# Nanobody substitutions against phosphomannomutase

The target was phosphomannomutase from Acetobacteraceae: MVEMKDVLRSQKKKEILLIGFDGLDEVGKRLAAAFEGKKQEPRHTFITLDLMWRTLTPRRQELLQVMSGRKPMSIRGLSKLIGRDVKATHGDVQVLLAAGLLEKIGDKVVFPYDGFHVDYELKAVA

The starting nanobody, numbered sequentially along its chain: EVQVVESGGGLVQPGGSLRLSCAASGFSDTFSLAFVGWYRQAPGNQHERVAIIGGDGDTEYPDSVKGRFTISRDNAKNTGYLQMNSLKSEDTAVYYCATDILTSRGVFGPYWGQGTQVTVSS

The two are predicted to dock like this:
Amino acid sequence: MVEMKDVLRSQKKKEILLIGFDGLDEVGKRLAAAFEGKKQEPRHTFITLDLMWRTLTPRRQELLQVMSGRKPMSIRGLSKLIGRDVKATHGDVQVLLAAGLLEKIGDKVVFPYDGFHVDYELKAVA
Amino acid sequence: EVQVVESGGGLVQPGGSLRLSCAASGFSDTFSLAFVGWYRQAPGNQHERVAIIGGDGDTEYPDSVKGRFTISRDNAKNTGYLQMNSLKSEDTAVYYCATDILTSRGVFGPYWGQGTQVTVSS
């Protein structure tokens, strides 16, 4: 089944997922803005920097990059595409699914964006 | 489709307590990653955030309710809660729950319901 998002991607500008972490105040402001009807970009916000780093390892970021802009794939297919062990690929996919960065469609998985942008700030402690 | 239903409102005397519930449906296994916020709006006023909780359980409250309101969540039931104690007349408002499931493709925005009325009156 072809999603409207997939049709728009083939015909229009590509969609990039914003990934980072924010404090609760900033998340609360985004919720309020959306409550007021303001348009929001696709965003994945981790609760803490530690959780982000434990989830977005270099290997998993490479996995997301390879999956970007592609149709849903089986784990075995993904393993072959990246040249990595199937069991290790399965483990990385499970972590990414649990984090909400991948979506399951039937027996396949997808990263439904054309890429991602990781951004966050660490400010000085007073 | 993700849907949110608020409940638990009612009429209560000053100093009383109420517990609001925020039942979310349409999630897969990702509710634990969502942020849950409680907002309120009295007639003629803009909305006000009264609590927010992250998936790790960290919370934030404005000074107006700090110490009186407690937000919590039960991820197994896809439900958030707002315990409101020592209620005052100025807490009278419609209370809305908002949640943000951050990986929704093509549509981003909080999911919230119709709200639940809380009236504090002597």

All structures and binding outcomes here were predictions, with no experimental measurements behind them.

## Arg105 to Lys

Changing arginine 105 to lysine in the binder's CDR3 left the ranking about level with the starting design, which remained the reference. Arginine lay against target Glu103 and Pro112, while lysine kept only the Glu103 contact. Either long, positive side chain seemed acceptable in this pose.

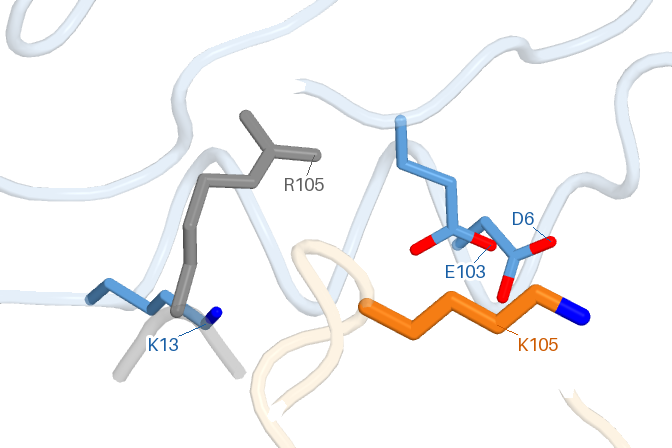
Arginine 105 (old, gray) to lysine (new, orange), with target Asp6, Lys13 and Glu103 in blue. These views use one predicted model apiece and draw its polar contacts as dashes; the text follows the consensus of the predictions, so the two can differ.

## Gly55 to Val, Ala98 to Val

The mutant combining glycine 55 to valine and alanine 98 to valine ranked far worse. The small originals only grazed target Ile47 and Leu31, respectively. Branched valines may have crowded these sites or strained the backbone, but no reliable complex emerged to show it.

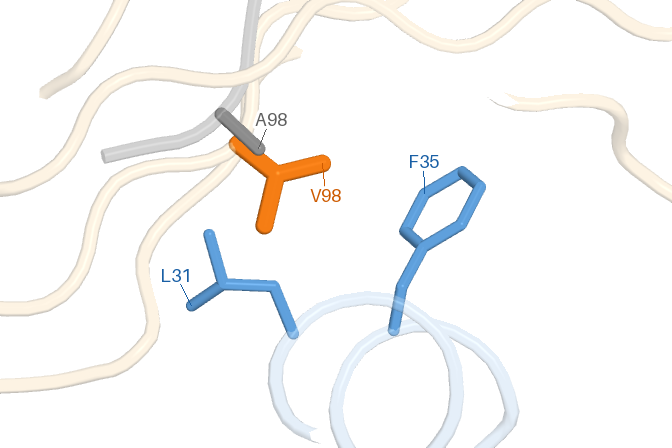
Alanine 98 to valine, with target Leu31 and Phe35.

## Ile52 to Phe

Predicted affinity was far lower with isoleucine 52 to phenylalanine. This CDR2 isoleucine had nestled against Leu24 and Val27 on a target helix, and the mutant could not be placed with confidence. Both side chains are hydrophobic, so the ring's size or shape was the likely problem.

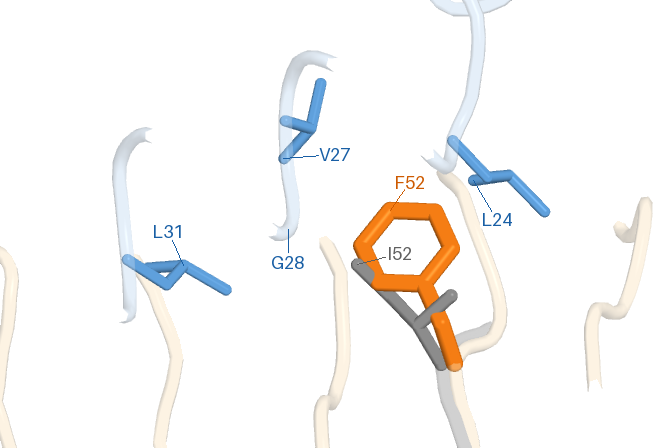
Isoleucine 52 to phenylalanine, overlaid beside target Leu24, Val27, Gly28 and Leu31.

## Leu102 to His, Arg105 to Ser

Together, leucine 102 to histidine and arginine 105 to serine ranked worse. Leucine had touched target His44 and Thr45, and arginine had reached target Glu103 and Pro112. A polar ring and a much shorter side chain may have weakened that packing, though the new pose was uncertain.

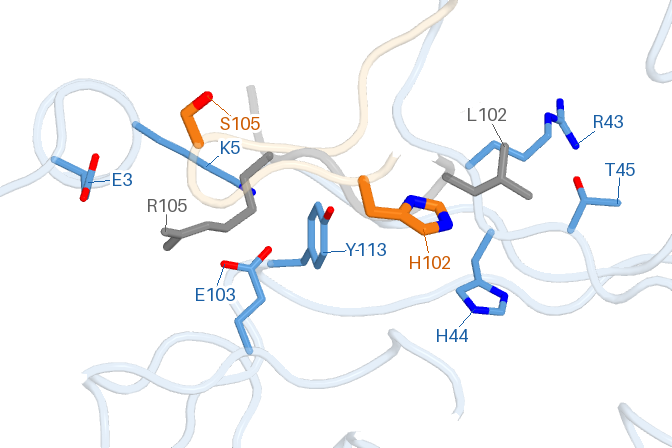
Leucine 102 to histidine and arginine 105 to serine, overlaid beside target His44, Thr45 and Glu103.

## Leu33 to Gly, Asp56 to Phe

Pairing leucine 33 to glycine with aspartate 56 to phenylalanine sharply lowered predicted affinity. The first removed a CDR1 side chain resting on target Ala99, and the second added bulk beside target Ile47. With two changes and no dependable pose, neither could be singled out.

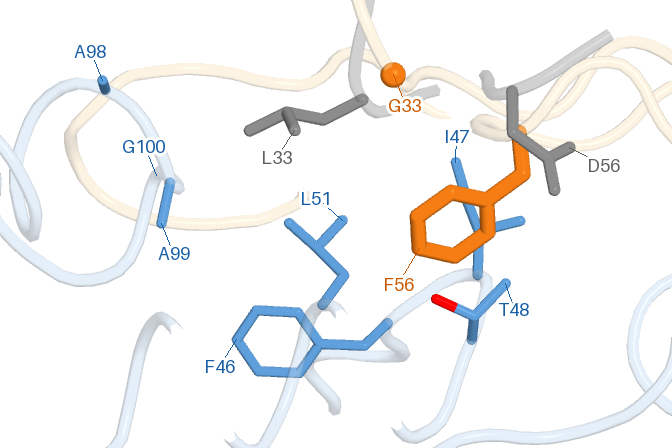
Leucine 33 to glycine and aspartate 56 to phenylalanine, overlaid beside target Ile47, Ala98 and Ala99.

## Glu60 to Tyr, Leu102 to Tyr

Glutamate 60 to tyrosine plus leucine 102 to tyrosine ranked far worse. Glutamate had sat on target Leu24, near the similarly charged Asp25, and leucine on target His44 and Thr45. The binding mode was unresolved, but fitting two large rings may have cost more than removing the repulsion saved.

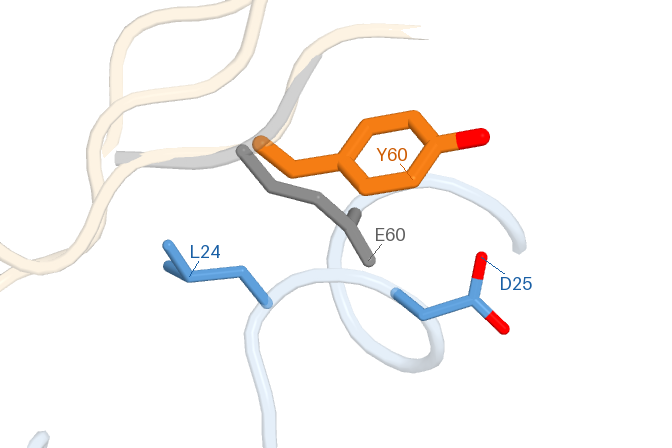
Glutamate 60 to tyrosine, overlaid beside target Leu24 and Asp25.

## Leu33 to Tyr, Leu102 to Val

With leucine 33 to tyrosine and leucine 102 to valine, predicted affinity was much lower. The side chain facing target Ala99 grew, while the one facing target His44 and Thr45 shrank. Either could have spoiled the fit, and there was no trustworthy pose to decide between them.

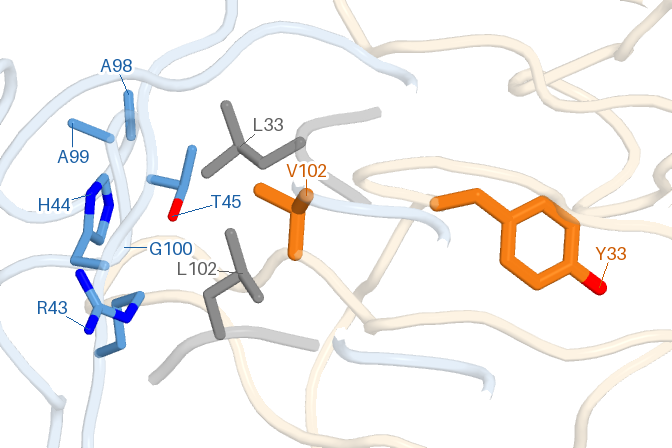
Leucine 33 to tyrosine and leucine 102 to valine, overlaid beside target His44, Thr45 and Ala99.

## Ser32 to Arg, Gly109 to Leu

The mutant carrying serine 32 to arginine and glycine 109 to leucine ranked far better and became the reference. Serine had made no lasting contact, whereas the longer arginine reached from CDR1 to hydrogen-bond with the backbone of target Ala98. Neither glycine nor leucine at 109 touched the target consistently, so any contribution there was probably through the shape of CDR3.

The pose also shifted. Binder Arg105 gained a salt bridge to target Glu15 and a hydrogen bond to the backbone of target Pro112, and binder Val107 met target Pro42. In exchange, binder Tyr39, Pro110 and Trp112 lost contact with target Ala32, Leu31 and Ala34, respectively.

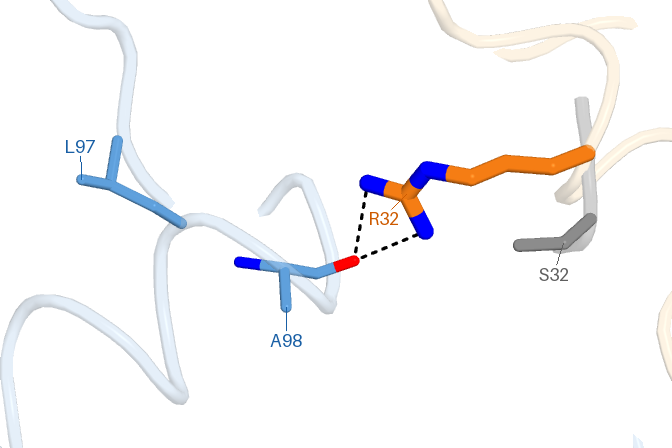
Serine 32 to arginine, with target Leu97 and Ala98.

## Val107 to Ile

Valine 107 to isoleucine lowered predicted affinity. Valine had fitted against target Pro42 and Arg43, but isoleucine kept only Pro42. Although binder Tyr39 regained target Ala32, the extra carbon apparently suited this part of CDR3 less well.

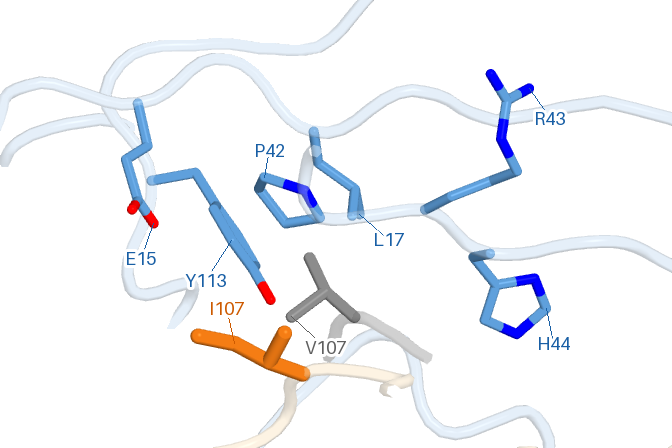
Valine 107 to isoleucine, with target Pro42, Arg43 and His44.

## Arg32 to Val

The ranking was far worse after changing arginine 32 to valine. Valine's side chain could not replace the hydrogen bond to target Ala98. Binder Phe35 also lost target Thr45, and binder Asp56 lost target Ile47. Binder Arg105 switched its salt bridge from target Glu15 to Glu103, and binder Gly106 gained a hydrogen bond to target His44. These scattered changes suggested that Arg32 helped hold the whole pose.

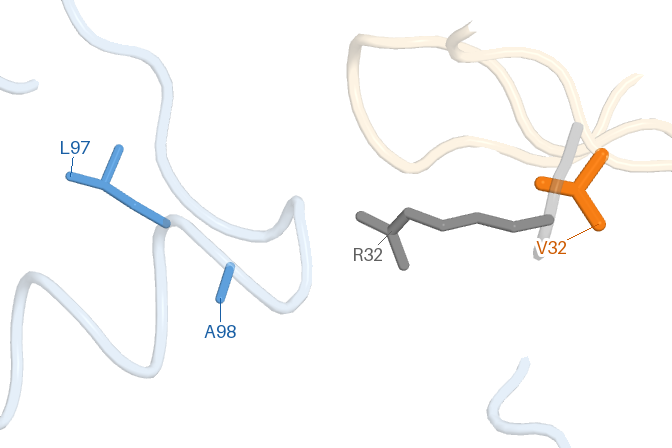
Arginine 32 to valine, with target Leu97 and Ala98.

## Leu33 to Tyr, Asp58 to Ser

Leucine 33 to tyrosine with aspartate 58 to serine ranked worse. Tyrosine pressed against target Ala98 and Ala99, which leucine only skimmed in the reference, while serine loosened the contact with target Leu24. Elsewhere, binder Asp100 lost its salt bridge to target Arg30, and binder Val107 left target Pro42. Closer packing in CDR1 seemed to come at the expense of CDR3.

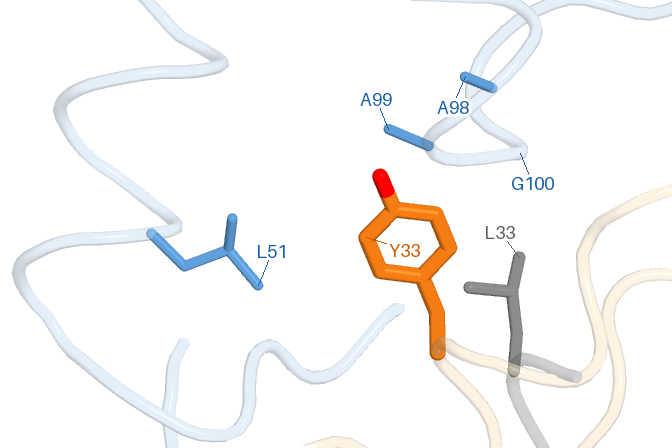
Leucine 33 to tyrosine, with target Ala98, Ala99 and Gly100.

## Phe35 to Leu, Asp56 to Glu

Predicted affinity was far lower for phenylalanine 35 to leucine combined with aspartate 56 to glutamate. The binder's ring had spanned target Leu24, Val27, Thr45 and Ile47, and the aspartate also touched Ile47. Leucine may have underfilled that patch, but the mutant had no convincing pose and glutamate could have shared the blame.

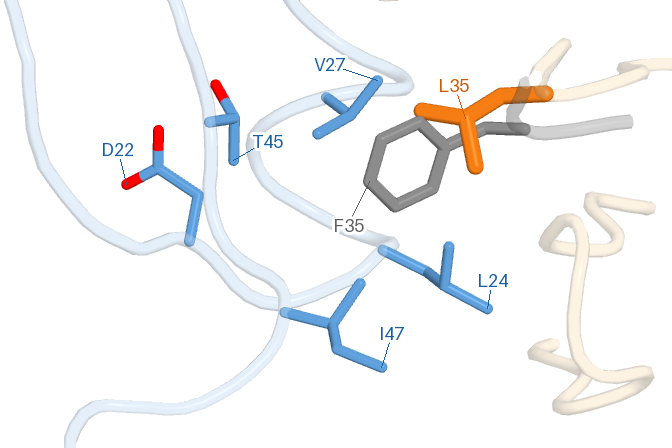
Phenylalanine 35 to leucine, with target Leu24, Val27, Thr45 and Ile47.

## Asp58 to Ser

On its own, aspartate 58 to serine ranked better and was carried forward. Aspartate had leaned on target Leu24, whereas serine only brushed Leu24 and Ile47. Removing a charge from a hydrophobic surface plausibly helped. The result also pointed to tyrosine 33 as the liability in the earlier pairing.

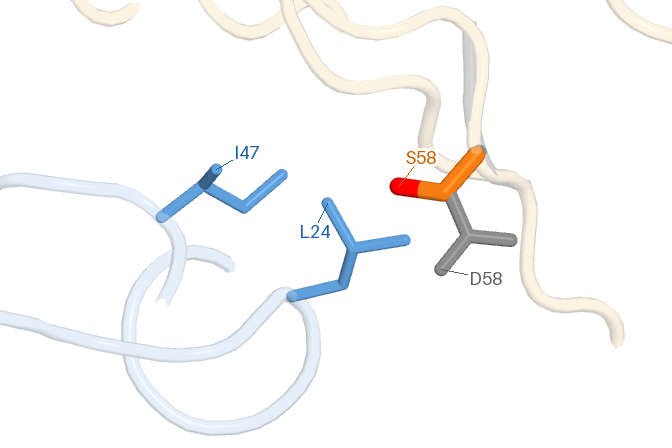
Aspartate 58 to serine, with target Leu24 and Ile47.

## Asp100 to Val, Arg105 to His

Combining aspartate 100 to valine and arginine 105 to histidine gave a mutant that ranked far worse. The originals had formed salt bridges with target Arg30 and Glu15, respectively, and the arginine also hydrogen-bonded to target Pro112 and Tyr113. Losing both charge pairs was a likely cause, though the new complex was too uncertain to inspect.

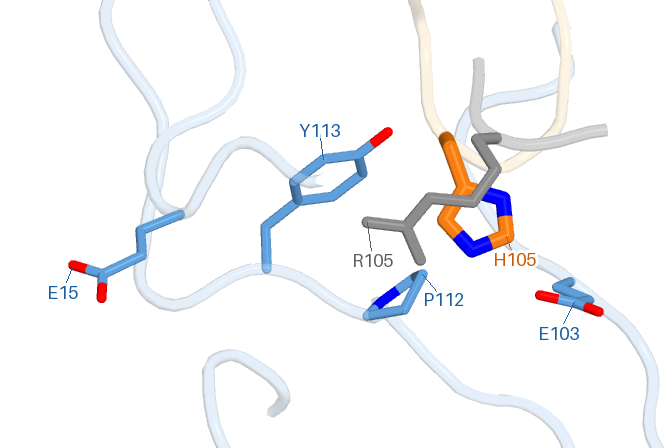
Arginine 105 to histidine, with target Glu15, Glu103, Pro112 and Tyr113.

## Thr99 to Phe

Threonine 99 to phenylalanine left predicted affinity essentially unchanged and was not kept. Both residues made only glancing contact with target Leu31, so the larger CDR3 side chain appeared to add little to the interface.

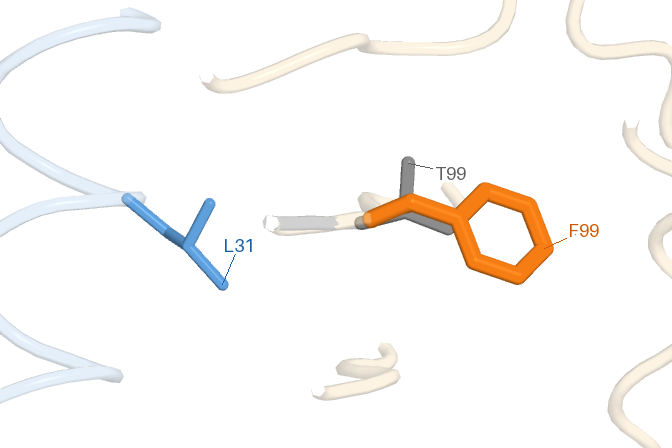
Threonine 99 to phenylalanine, with target Leu31.

## Gly55 to Pro, Glu60 to Ala

Predicted affinity was higher with glycine 55 to proline and glutamate 60 to alanine, and both joined the reference. Proline settled against target Ile47, where glycine had no stable contact, and may have stiffened CDR2. Alanine gave up most contact with target Leu24 but removed a negative charge near target Asp25. Either or both could have produced the gain.

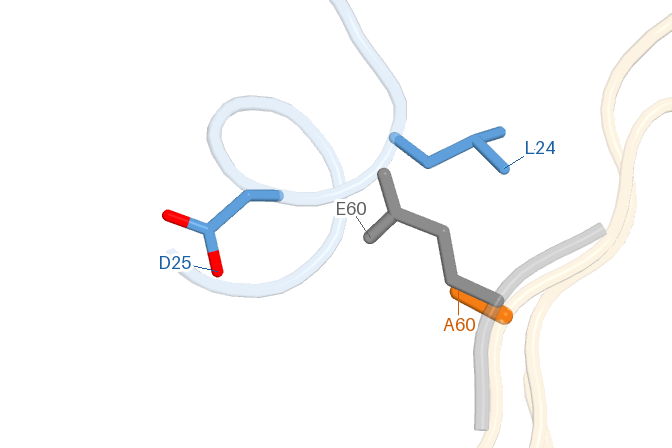
Glutamate 60 to alanine, with target Leu24 and Asp25.

## Arg32 to Ser, Gly106 to Lys

Arginine 32 to serine alongside glycine 106 to lysine ranked worse. Serine lost the hydrogen bond and packing with target Ala98, and the backbone of binder Phe108 lost its hydrogen bond to target Arg30. Lysine reached target Glu103 and Pro112, replacing glycine's faint contacts, but this apparently did not compensate.

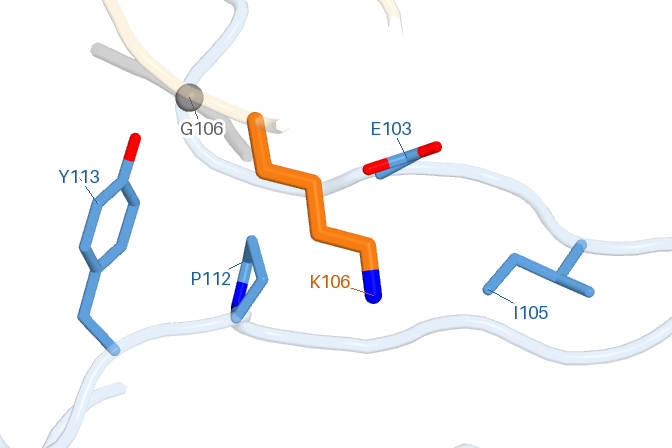
Glycine 106 to lysine, with target Glu103, Pro112 and Tyr113.

## Ser58 to Met, Ser104 to Gly

The ranking hardly moved with serine 58 to methionine and serine 104 to glycine, so the reference stood. The two positions stayed in marginal contact with target Leu24 and Glu103, respectively. New hydrogen bonds from binder His47 and Arg105 to target Glu36 and Glu103 may have offset lost packing on target Ala98 and Gly100.

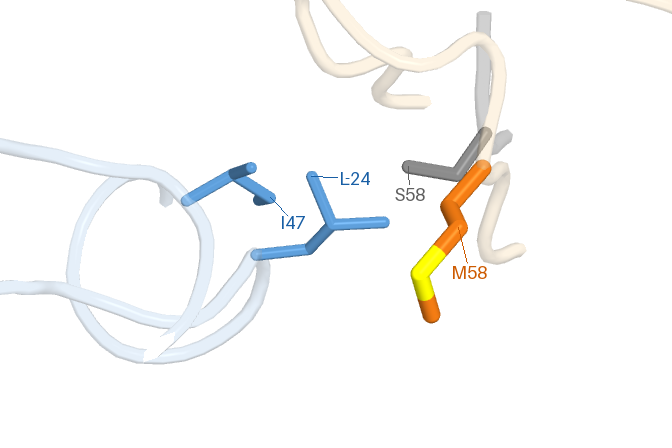
Serine 58 to methionine, with target Leu24 and Ile47.

## The final design

The best design carried serine 32 to arginine, glycine 55 to proline, aspartate 58 to serine, glutamate 60 to alanine and glycine 109 to leucine. It ranked far better than the start, and its interface was predicted with confidence.

Its sequence was: EVQVVESGGGLVQPGGSLRLSCAASGFSDTFRLAFVGWYRQAPGNQHERVAIIGPDGSTAYPDSVKGRFTISRDNAKNTGYLQMNSLKSEDTAVYYCATDILTSRGVFLPYWGQGTQVTVSS

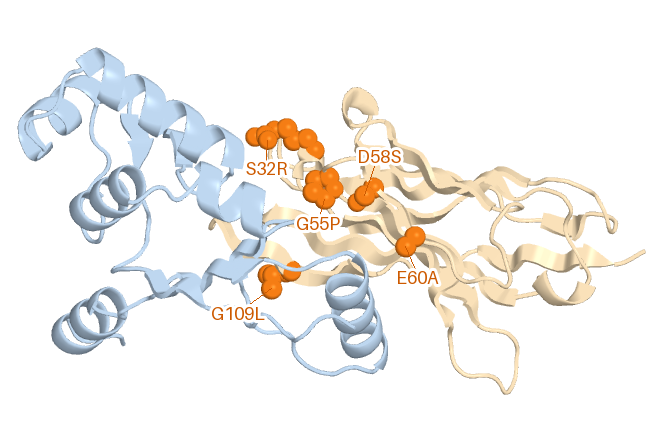
The final complex, with the target pale blue, the binder pale orange and side chains that differ from the start as orange spheres.

## What this target wants from a binder

The predictions favored a closely fitted hydrophobic center, with binder Phe35 and Ile52 covering target Leu24 and Val27. Framework residues Tyr39, His47, Tyr96 and Trp112 lined the target's helical surface, and binder Arg49 paired with target Asp25, although these five were never varied.

Around that center, the preferred designs had specific polar anchors: binder Arg32 on the backbone of target Ala98, binder Asp100 against target Arg30 and Arg43, and binder Arg105 against target Glu15. Of these, Arg32 had the most direct support. Nearby in CDR3, valine was preferred over isoleucine at 107, and binder Phe108 lay along the target strand from Arg43 to Thr45.

Near target Leu24 and Asp25, the predictions favored uncharged binder residues, namely serine or methionine at 58 and alanine at 60, the latter together with proline at 55. They disfavored aromatic bulk at binder positions 33 and 52. Every mutant replacing binder Leu102 also ranked worse, though each carried a second substitution. Extra contact alone was a poor guide, since it could come at the cost of the polar anchors.